The target was the ADP-ribose pyrophosphatase YjhB from Bacillaceae, a member of the NUDIX family, and the sequence used may cover only one domain of it. The site was a patch of strands, helices and loops where hydrophobic side chains lay among acidic ones.

Target sequence: MKIRKSARAILMNEKNEILLFKFIFKDVVDEKILWVTPGGGLKDGESFEEALMRELEEETGLADLKIGDWIWTRKIEIKGKSGKFLSHEQYYVVQIGEVRDSISLEKMTNHEKDTVMDVSWMNVEQLREIPESELAPPDLAELIETLIANEEQHYPIQIR

Starting design, a 64-residue minibinder: MSFDEAKRAIFRLYVRAVLEGSPELRDEARRALRLIYRGEIRKAEDAERALERLERIYRRFKAQ

The predicted pose of the binder on its target:
Amino acid sequence: MKIRKSARAILMNEKNEILLFKFIFKDVVDEKILWVTPGGGLKDGESFEEALMRELEEETGLADLKIGDWIWTRKIEIKGKSGKFLSHEQYYVVQIGEVRDSISLEKMTNHEKDTVMDVSWMNVEQLREIPESELAPPDLAELIETLIANEEQHYPIQIR
Amino acid sequence: MSFDEAKRAIFRLYVRAVLEGSPELRDEARRALRLIYRGEIRKAEDAERALERLERIYRRFKAQ
């Protein structure tokens, strides 16, 4: 089975809100509309952290973001148009307050085949209002709640 | 610039509006992206015009 690796950010502000994108994903058997974290797939030869830095710059225009701890690993089978594949995702904490005031001057990146429907800061209560079928990871509210509580937890953990 | 390049620049401004807390830019950028999704903006020149308008809004916001 083909493996697609991606790096994702829990990009958090000082209000404990995380940044989410609502995308229409068209490279699957049925078009799927999901709220997802920022990030994207690795290119050949990239580490997860290198891919995350590149994707965050493309999506936010911010350079030199400080990538924090690797907190979650998610492996899930997806029915793609060309057959099933395993999505292997690694999630990292990114705190927005550590961003230097540098803005990318490039207005252009590689082509995007997905369509953004929405971009929003969300707190835990708002995350709970999103149906699991429209959220990836589906239990994100509970995961973020645990992260914010800063309880004794050995990261990274496997999530669904 | 190409249509796809303008679309990505509009998306980046949408994200920046959310990050920096600019409701006017956020709402206008979201509106532009939804017009693109609906096929109401599908030529590069129209997307560029939308991008130019959004860039003016952003510059005004930054000047404050």
């Amino acid at each position: 089975m083909k493996i697609r690796k991606s790096a994702r950010a829990i990009l958090m502000n000082e209000k404990n809100e995380i940044l989410l994108f609502k995308f229409i994903f068209k490279d699957v058997v049925d078009e799927k509309i999901l709220w997802v974290t920022p990030g994207g797939g690795l290119k050949d030869g990239e580490s997860f952290e290198e891919a995350l830095m590149r994707e965050l710059e493309e999506e936010t225009g911010l350079a030199d973001l400080k990538i924090g701890d690797w907190i979650w690993t998610r492996k899930i089978e997806i029915k793609g148009k060309s057959g099933k594949f395993l999505s292997h995702e690694q999630y990292y904490v990114v705190q927005i307050g550590e961003v230097r005031d540098s803005i990318s001057l490039e207005k252009m990146t590689n082509h995007e085949k997905d369509t953004v429907m929405d971009v929003s800061w969300m707190n835990v209560e708002q995350l709970r209002e999103i149906p699991e079928s429209e959220l990836a990871p589906p239990d994100l509210a509970e995961l973020i709640e645990t992260l914010i509580a800063n309880e004794e937890q050995h990261y990274p953990i496997q999530i669904r | 610039m190409s249509f796809d390049e303008a679309k990505r620049a509009i998306f980046r401004l949408y994200v920046r509006a959310v990050l920096e807390g600019s409701p006017e830019l956020r709402d206008e950028a979201r509106r532009a992206l939804r017009l693109i999704y609906r096929g109401e903006i599908r030529k590069a020149e129209d997307a560029e015009r939308a991008l130019e308008r959004l860039e003016r809004i952003y510059r005004r916001f930054k000047a404050q």

Every structure and outcome described here was predicted by computer, and none was measured in an experiment.

At the start, the binder's first helix laid F11, V15, V18 and L19 across a surface that included target F21, T60, V119 and W121. Its second helix reached target D118 through R34 and target I24 through Y37. Each mutant was made from the running best and compared with it, and all substitutions refer to the binder.

The mutant combining S2Y, R12M and R30A was less likely to bind, by the model. Binder R12 had donated a hydrogen bond to the backbone of target E58, which methionine cannot do. Binder R30 had only grazed target M117 and D118, and S2 had no lasting contact. Losing the hydrogen bond may have mattered, but the mutant could not be placed reliably and the three substitutions were not separated.

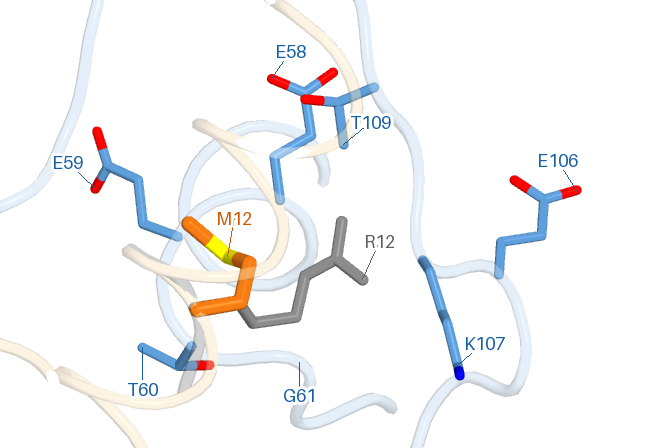
R12M near target E58, E59 and T60, with the mutant laid onto the earlier pose; in the close-ups, the old side chain is gray, the new one orange and target residues blue. Only one of the repeated predictions is pictured each time, with dashes for its possible hydrogen bonds; the discussion ignores those that don't recur across predictions.

K7E with F11L gave a predicted loss. Binder F11 had rested against target F21, E59 and V116, while K7 had brushed target E112. Leucine removed an aromatic ring, and glutamate put a negative charge near an acidic residue. With no dependable model of the complex, neither could be singled out.

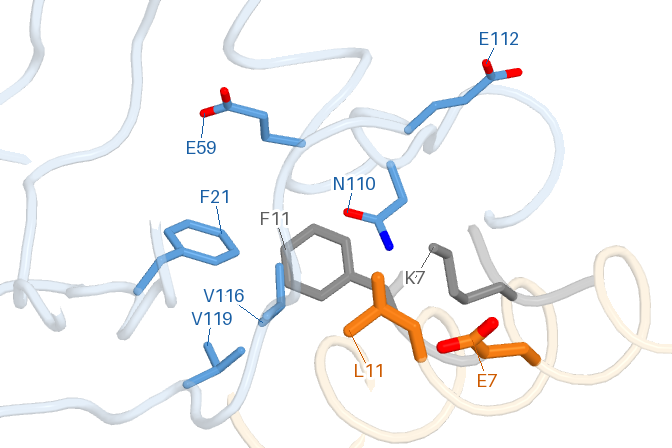
F11L and K7E, with target F21, E59, E112 and V116.

R34Y was predicted to be harmful. On the binder's second helix, R34 had formed a salt bridge with target D118 and a hydrogen bond to the backbone of target M117. Tyrosine is uncharged and less flexible, so it may have suited this polar spot poorly, though its own placement was uncertain.

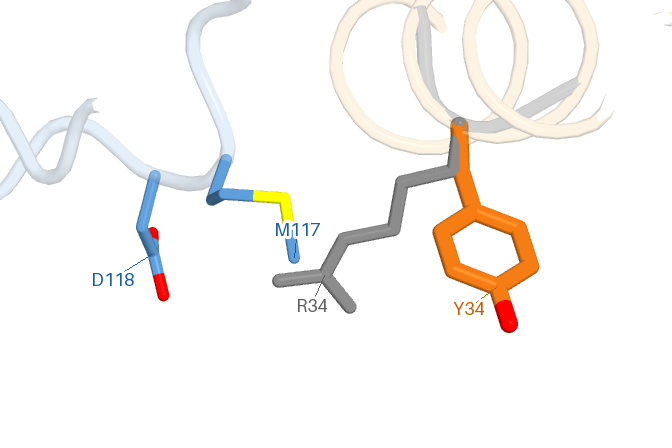
R34Y beside target M117 and D118, with the mutant laid onto the earlier pose.

With R12E and L19F, the modelled interaction got much weaker, and no trustworthy pose emerged. Glutamate could not replace the hydrogen bond from binder R12 to the backbone of target E58, and it brought negative charge toward an acidic stretch. Binder L19 had nestled among target L19, T60 and W121, where a rigid ring may have been too bulky. Either substitution, or both, could have been responsible.

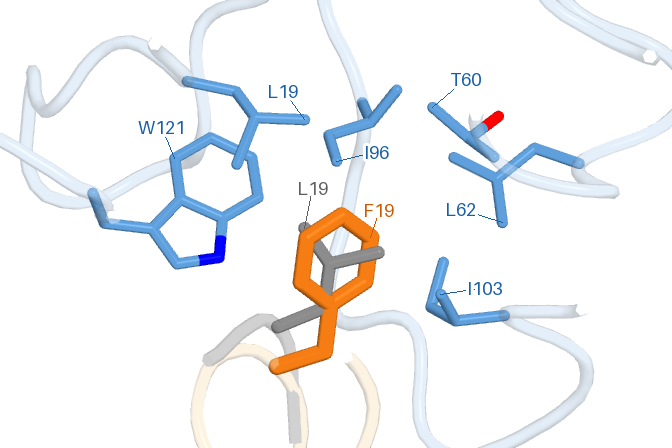
L19F among target L19, T60, L62 and W121.

R12K with Y37R left the predicted binding about the same. Binder K12 lay against target M108 and hydrogen-bonded to its backbone instead of that of target E58. Binder R37 kept the tyrosine's contact with target M117 but not those with I24 and T115. The binder also moved, bringing its V15 to target M108 and its R16 to target I103 and L105, while its R8 lost a hydrogen bond to target N110. Gains and losses apparently balanced, and the starting design remained the running best.

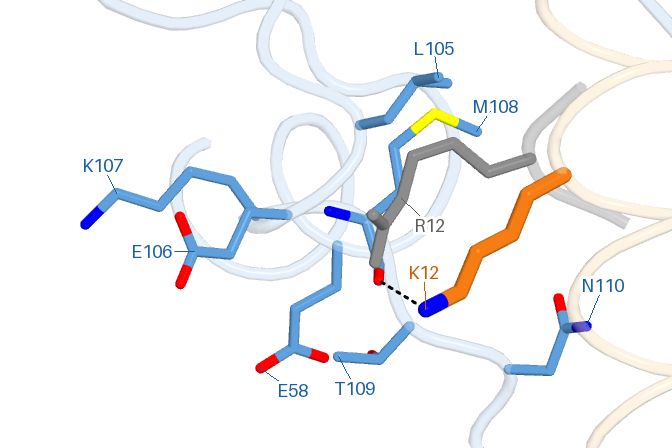
R12K, with target E58, M108 and the neighbouring residues.

R30I was predicted to be harmless, though no improvement. Binder R30 had only skimmed target M117 and D118, and isoleucine still skimmed M117, so little seemed to depend on it in this pose. Binder F11 gained contact with target F23, while binder R34 lost its salt bridge to target D118, suggesting that this particular bridge was dispensable.

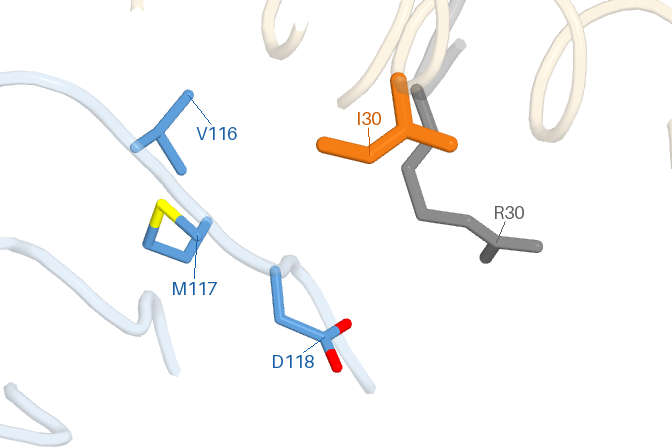
R30I next to target V116, M117 and D118.

The modelled interface deteriorated with L19H. At the end of the binder's first helix, leucine had made nonpolar contact with target L19, T60 and W121. Histidine is flat and polar, and probably fitted this largely hydrophobic recess less well. The mutant's position was too uncertain to show what it did there.

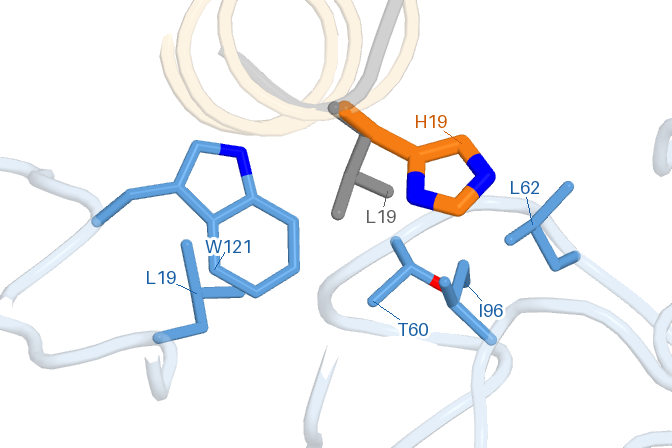
L19H near target L19, T60 and W121, with the mutant laid onto the earlier pose.

R16K made the design less likely to bind, by the model, and left its pose unresolved. Binder R16 had leaned against target I103. Lysine retained the charge, so the longer reach or broad, flat tip of arginine may have been what counted, though the contacts did not establish this.

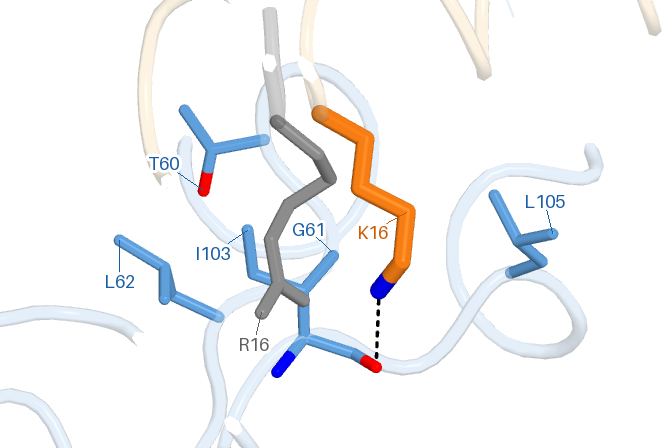
R16K, with target T60, I103 and L105.

V15I also brought a predicted loss. Binder V15 sat in the middle of the interface, surrounded by target F21, E59, T60 and V119. Isoleucine adds only one carbon, which suggested that there was little spare room, although no reliable structure was available to confirm crowding.

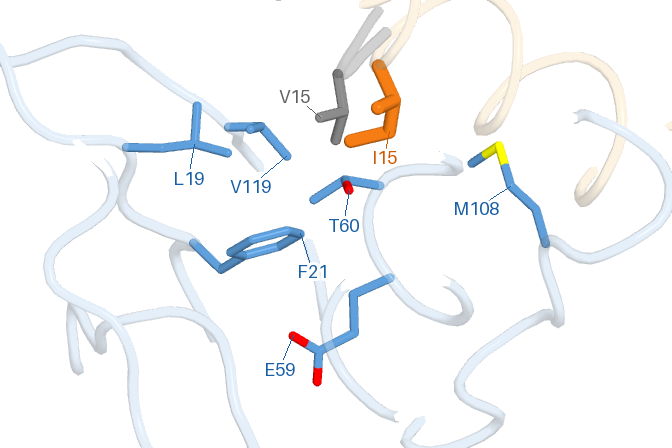
V15I among target F21, E59, T60 and V119.

With Y14M, E40R and K62R together, the modelled interaction got stronger, and this mutant became the running best. Binder M14 kept the tyrosine's packing against target D118 and V119 but gave up its hydrogen bonds to both. The binder settled differently: its R12 and V15 reached target M108 and its R16 hydrogen-bonded to the backbone of target I103, while its R8 lost its hold on target N110 and E112.

Flexible methionine may have allowed that adjustment. Binder positions 40 and 62 stayed clear of the target, but E40R raised the net positive charge, which could suit an acidic partner. The gain could be assigned only to the three together.

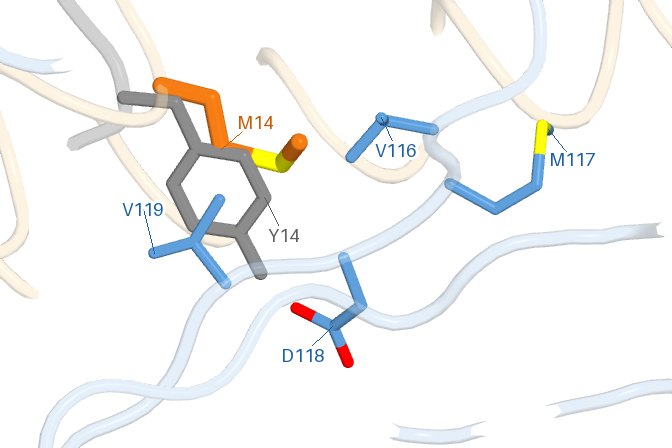
Y14M along target V116, M117, D118 and V119.

R30K with L33M produced a predicted gain, and both were carried forward. In the running best, binder R30 had come to form a salt bridge with target D118, and lysine preserved it. Binder M33 made firm contact with target V116, which leucine had only brushed, and binder V15 picked up contact with target V119. Methionine's longer reach was a plausible contributor, but it was not tested alone.

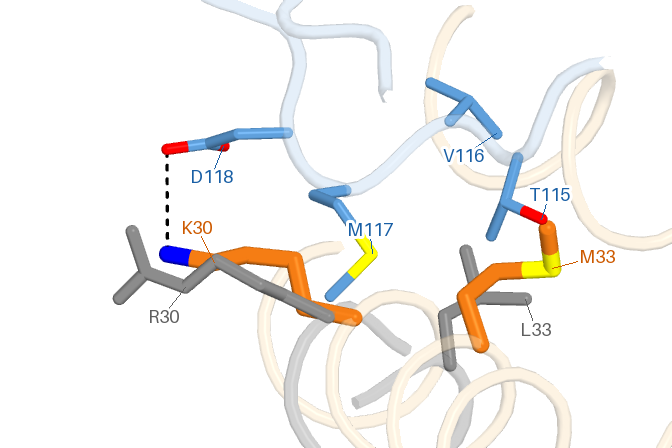
R30K and L33M, with target T115, V116, M117 and D118.

K7V with K30D was predicted to be very harmful. Binder D30 lost the salt bridge to target D118 and only grazed target T115, while V7 lost the lysine's faint contact with target D114 and T115. The binder slid, and its V18 came away from target S120. Repulsion between the two aspartates was a likely factor, although K7V may have contributed.

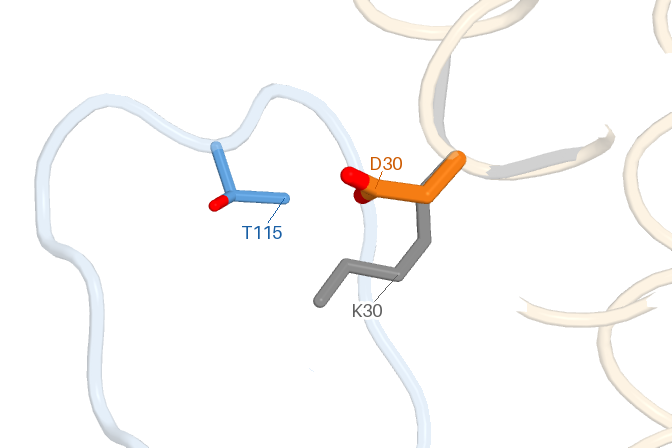
K30D near target T115, with the old binder laid onto the new pose.

The modelled interface deteriorated sharply with F11V, L19G and R26E, and the mutant could not be positioned with any certainty. Binder F11 had touched target F21, E59 and V116. Glycine removed the binder side chain that had filled the space among target L19, T60, L62, V99 and W121, and it also tends to destabilize helices. Binder R26 had made a salt bridge with target D118 and a hydrogen bond to the backbone of target V119, both of which glutamate would forfeit. The loss could not be pinned on any one substitution.

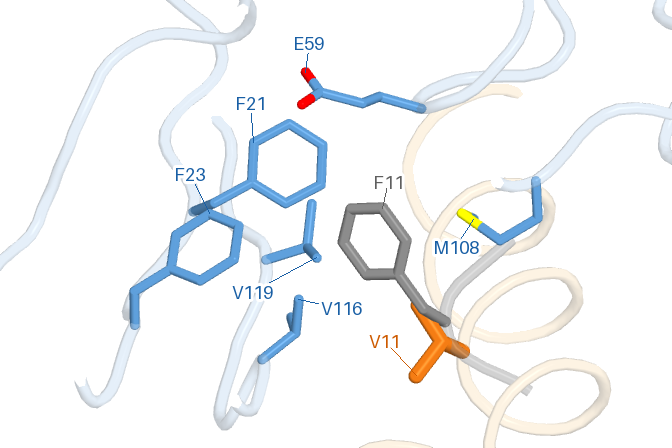
F11V, with target F21, F23, E59 and V116.

K30W caused a large predicted loss. Tryptophan still lay against target D118 and hydrogen-bonded to it, but the salt bridge was gone. Since isoleucine had been tolerated here in the starting design, either the charge had become important in the newer pose or the bulky ring was unwelcome. The contacts alone did not account for so large a drop.

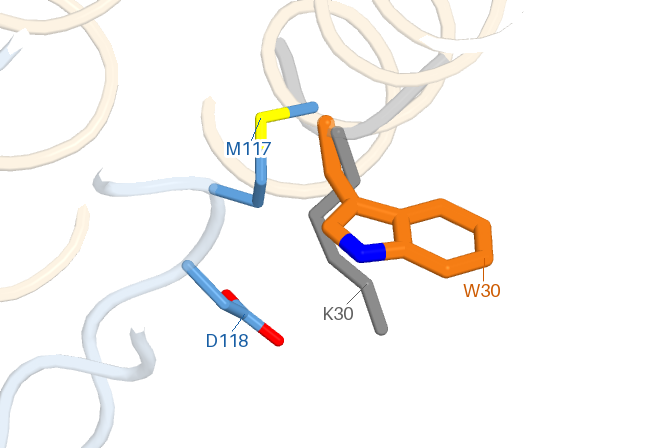
K30W beside target M117 and D118.

K43T made no clear difference to the modelled interaction and was not kept. Neither lysine nor threonine at this binder loop position made lasting contact with the target. Binder L19 lost its contact with target L19, at no evident cost.

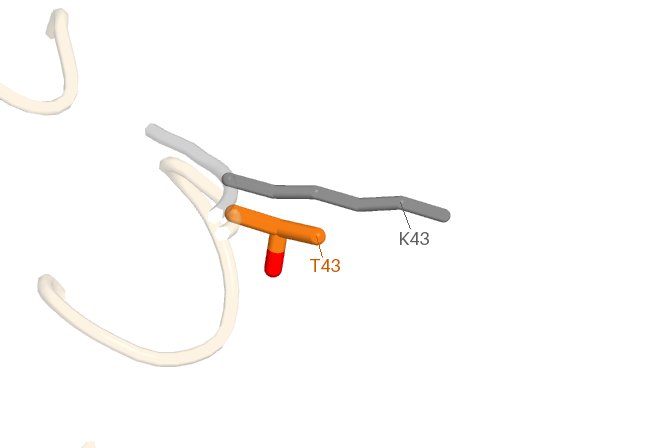
K43T, with no target residue close enough to be drawn.

F11T was predicted to be helpful and joined the running best. Binder T11 kept contact with target V116 but no longer reached target F21 or E59. Binder M14 gained contact with target V116 and binder E20 with target I103, while V15 lost target V119. A small, polar residue may have let the helix seat better, though the contacts did not fully explain the gain. Leucine and valine had appeared here only alongside other substitutions, so their losses did not show that the ring was needed.

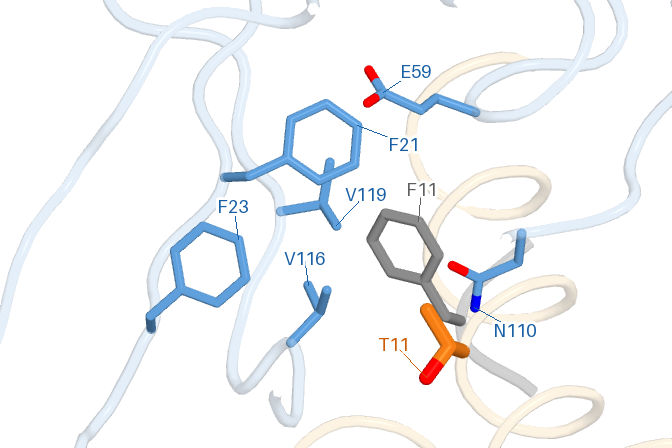
F11T, with target F21, E59, V116 and V119.

R26H left the design about as likely to bind, by the model, and was not carried forward. Binder H26 replaced the salt bridge to target D118 with a hydrogen bond and kept the one to the backbone of target V119, while binder E20 lost contact with target I103. Hydrogen bonding therefore seemed sufficient here, at least with binder K30 nearby.

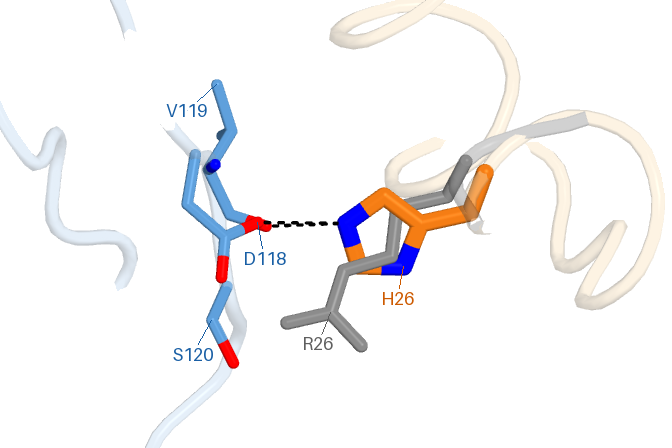
R26H beside target D118, V119 and S120.

The best design overall carried F11T, Y14M, R30K, L33M, E40R and K62R. Its interface was modelled with confidence, and it was predicted to be far more likely to bind than the starting design.

Final design: MSFDEAKRAITRLMVRAVLEGSPELRDEAKRAMRLIYRGRIRKAEDAERALERLERIYRRFRAQ

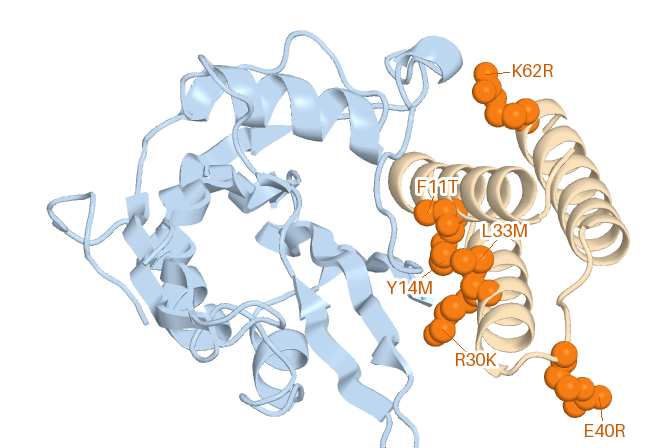
The whole final complex, with the target pale blue, the binder pale orange and the side chains that differ from the start as orange spheres.

The predictions favored a first helix with closely fitted nonpolar side chains. Binder M14 ran along target V116 to V119, V15 met target F21 and M108, and L19 sat against target T60, I103 and W121. Binder V18 covered target V119 to W121 and made a backbone hydrogen bond to W121, though it was never varied. Position 11 did better with threonine than phenylalanine, and position 16, beside target L105, did better with arginine than lysine. Position 12, by target M108, fared best with a long, basic side chain.

On the second helix, the model favored polar partners for target D118: lysine or arginine at binder position 30, and a hydrogen-bond donor at 26 that also reached the backbone of target V119. Binder M33 and Y37 covered target M117, and R38 formed a salt bridge with target E31. The predictions argued against isoleucine at 15, histidine at 19, tryptophan at 30 and tyrosine at 34. With less certainty, because they came only in combinations, they also disfavored phenylalanine or glycine at 19 and acidic residues at 7, 12, 26 and 30.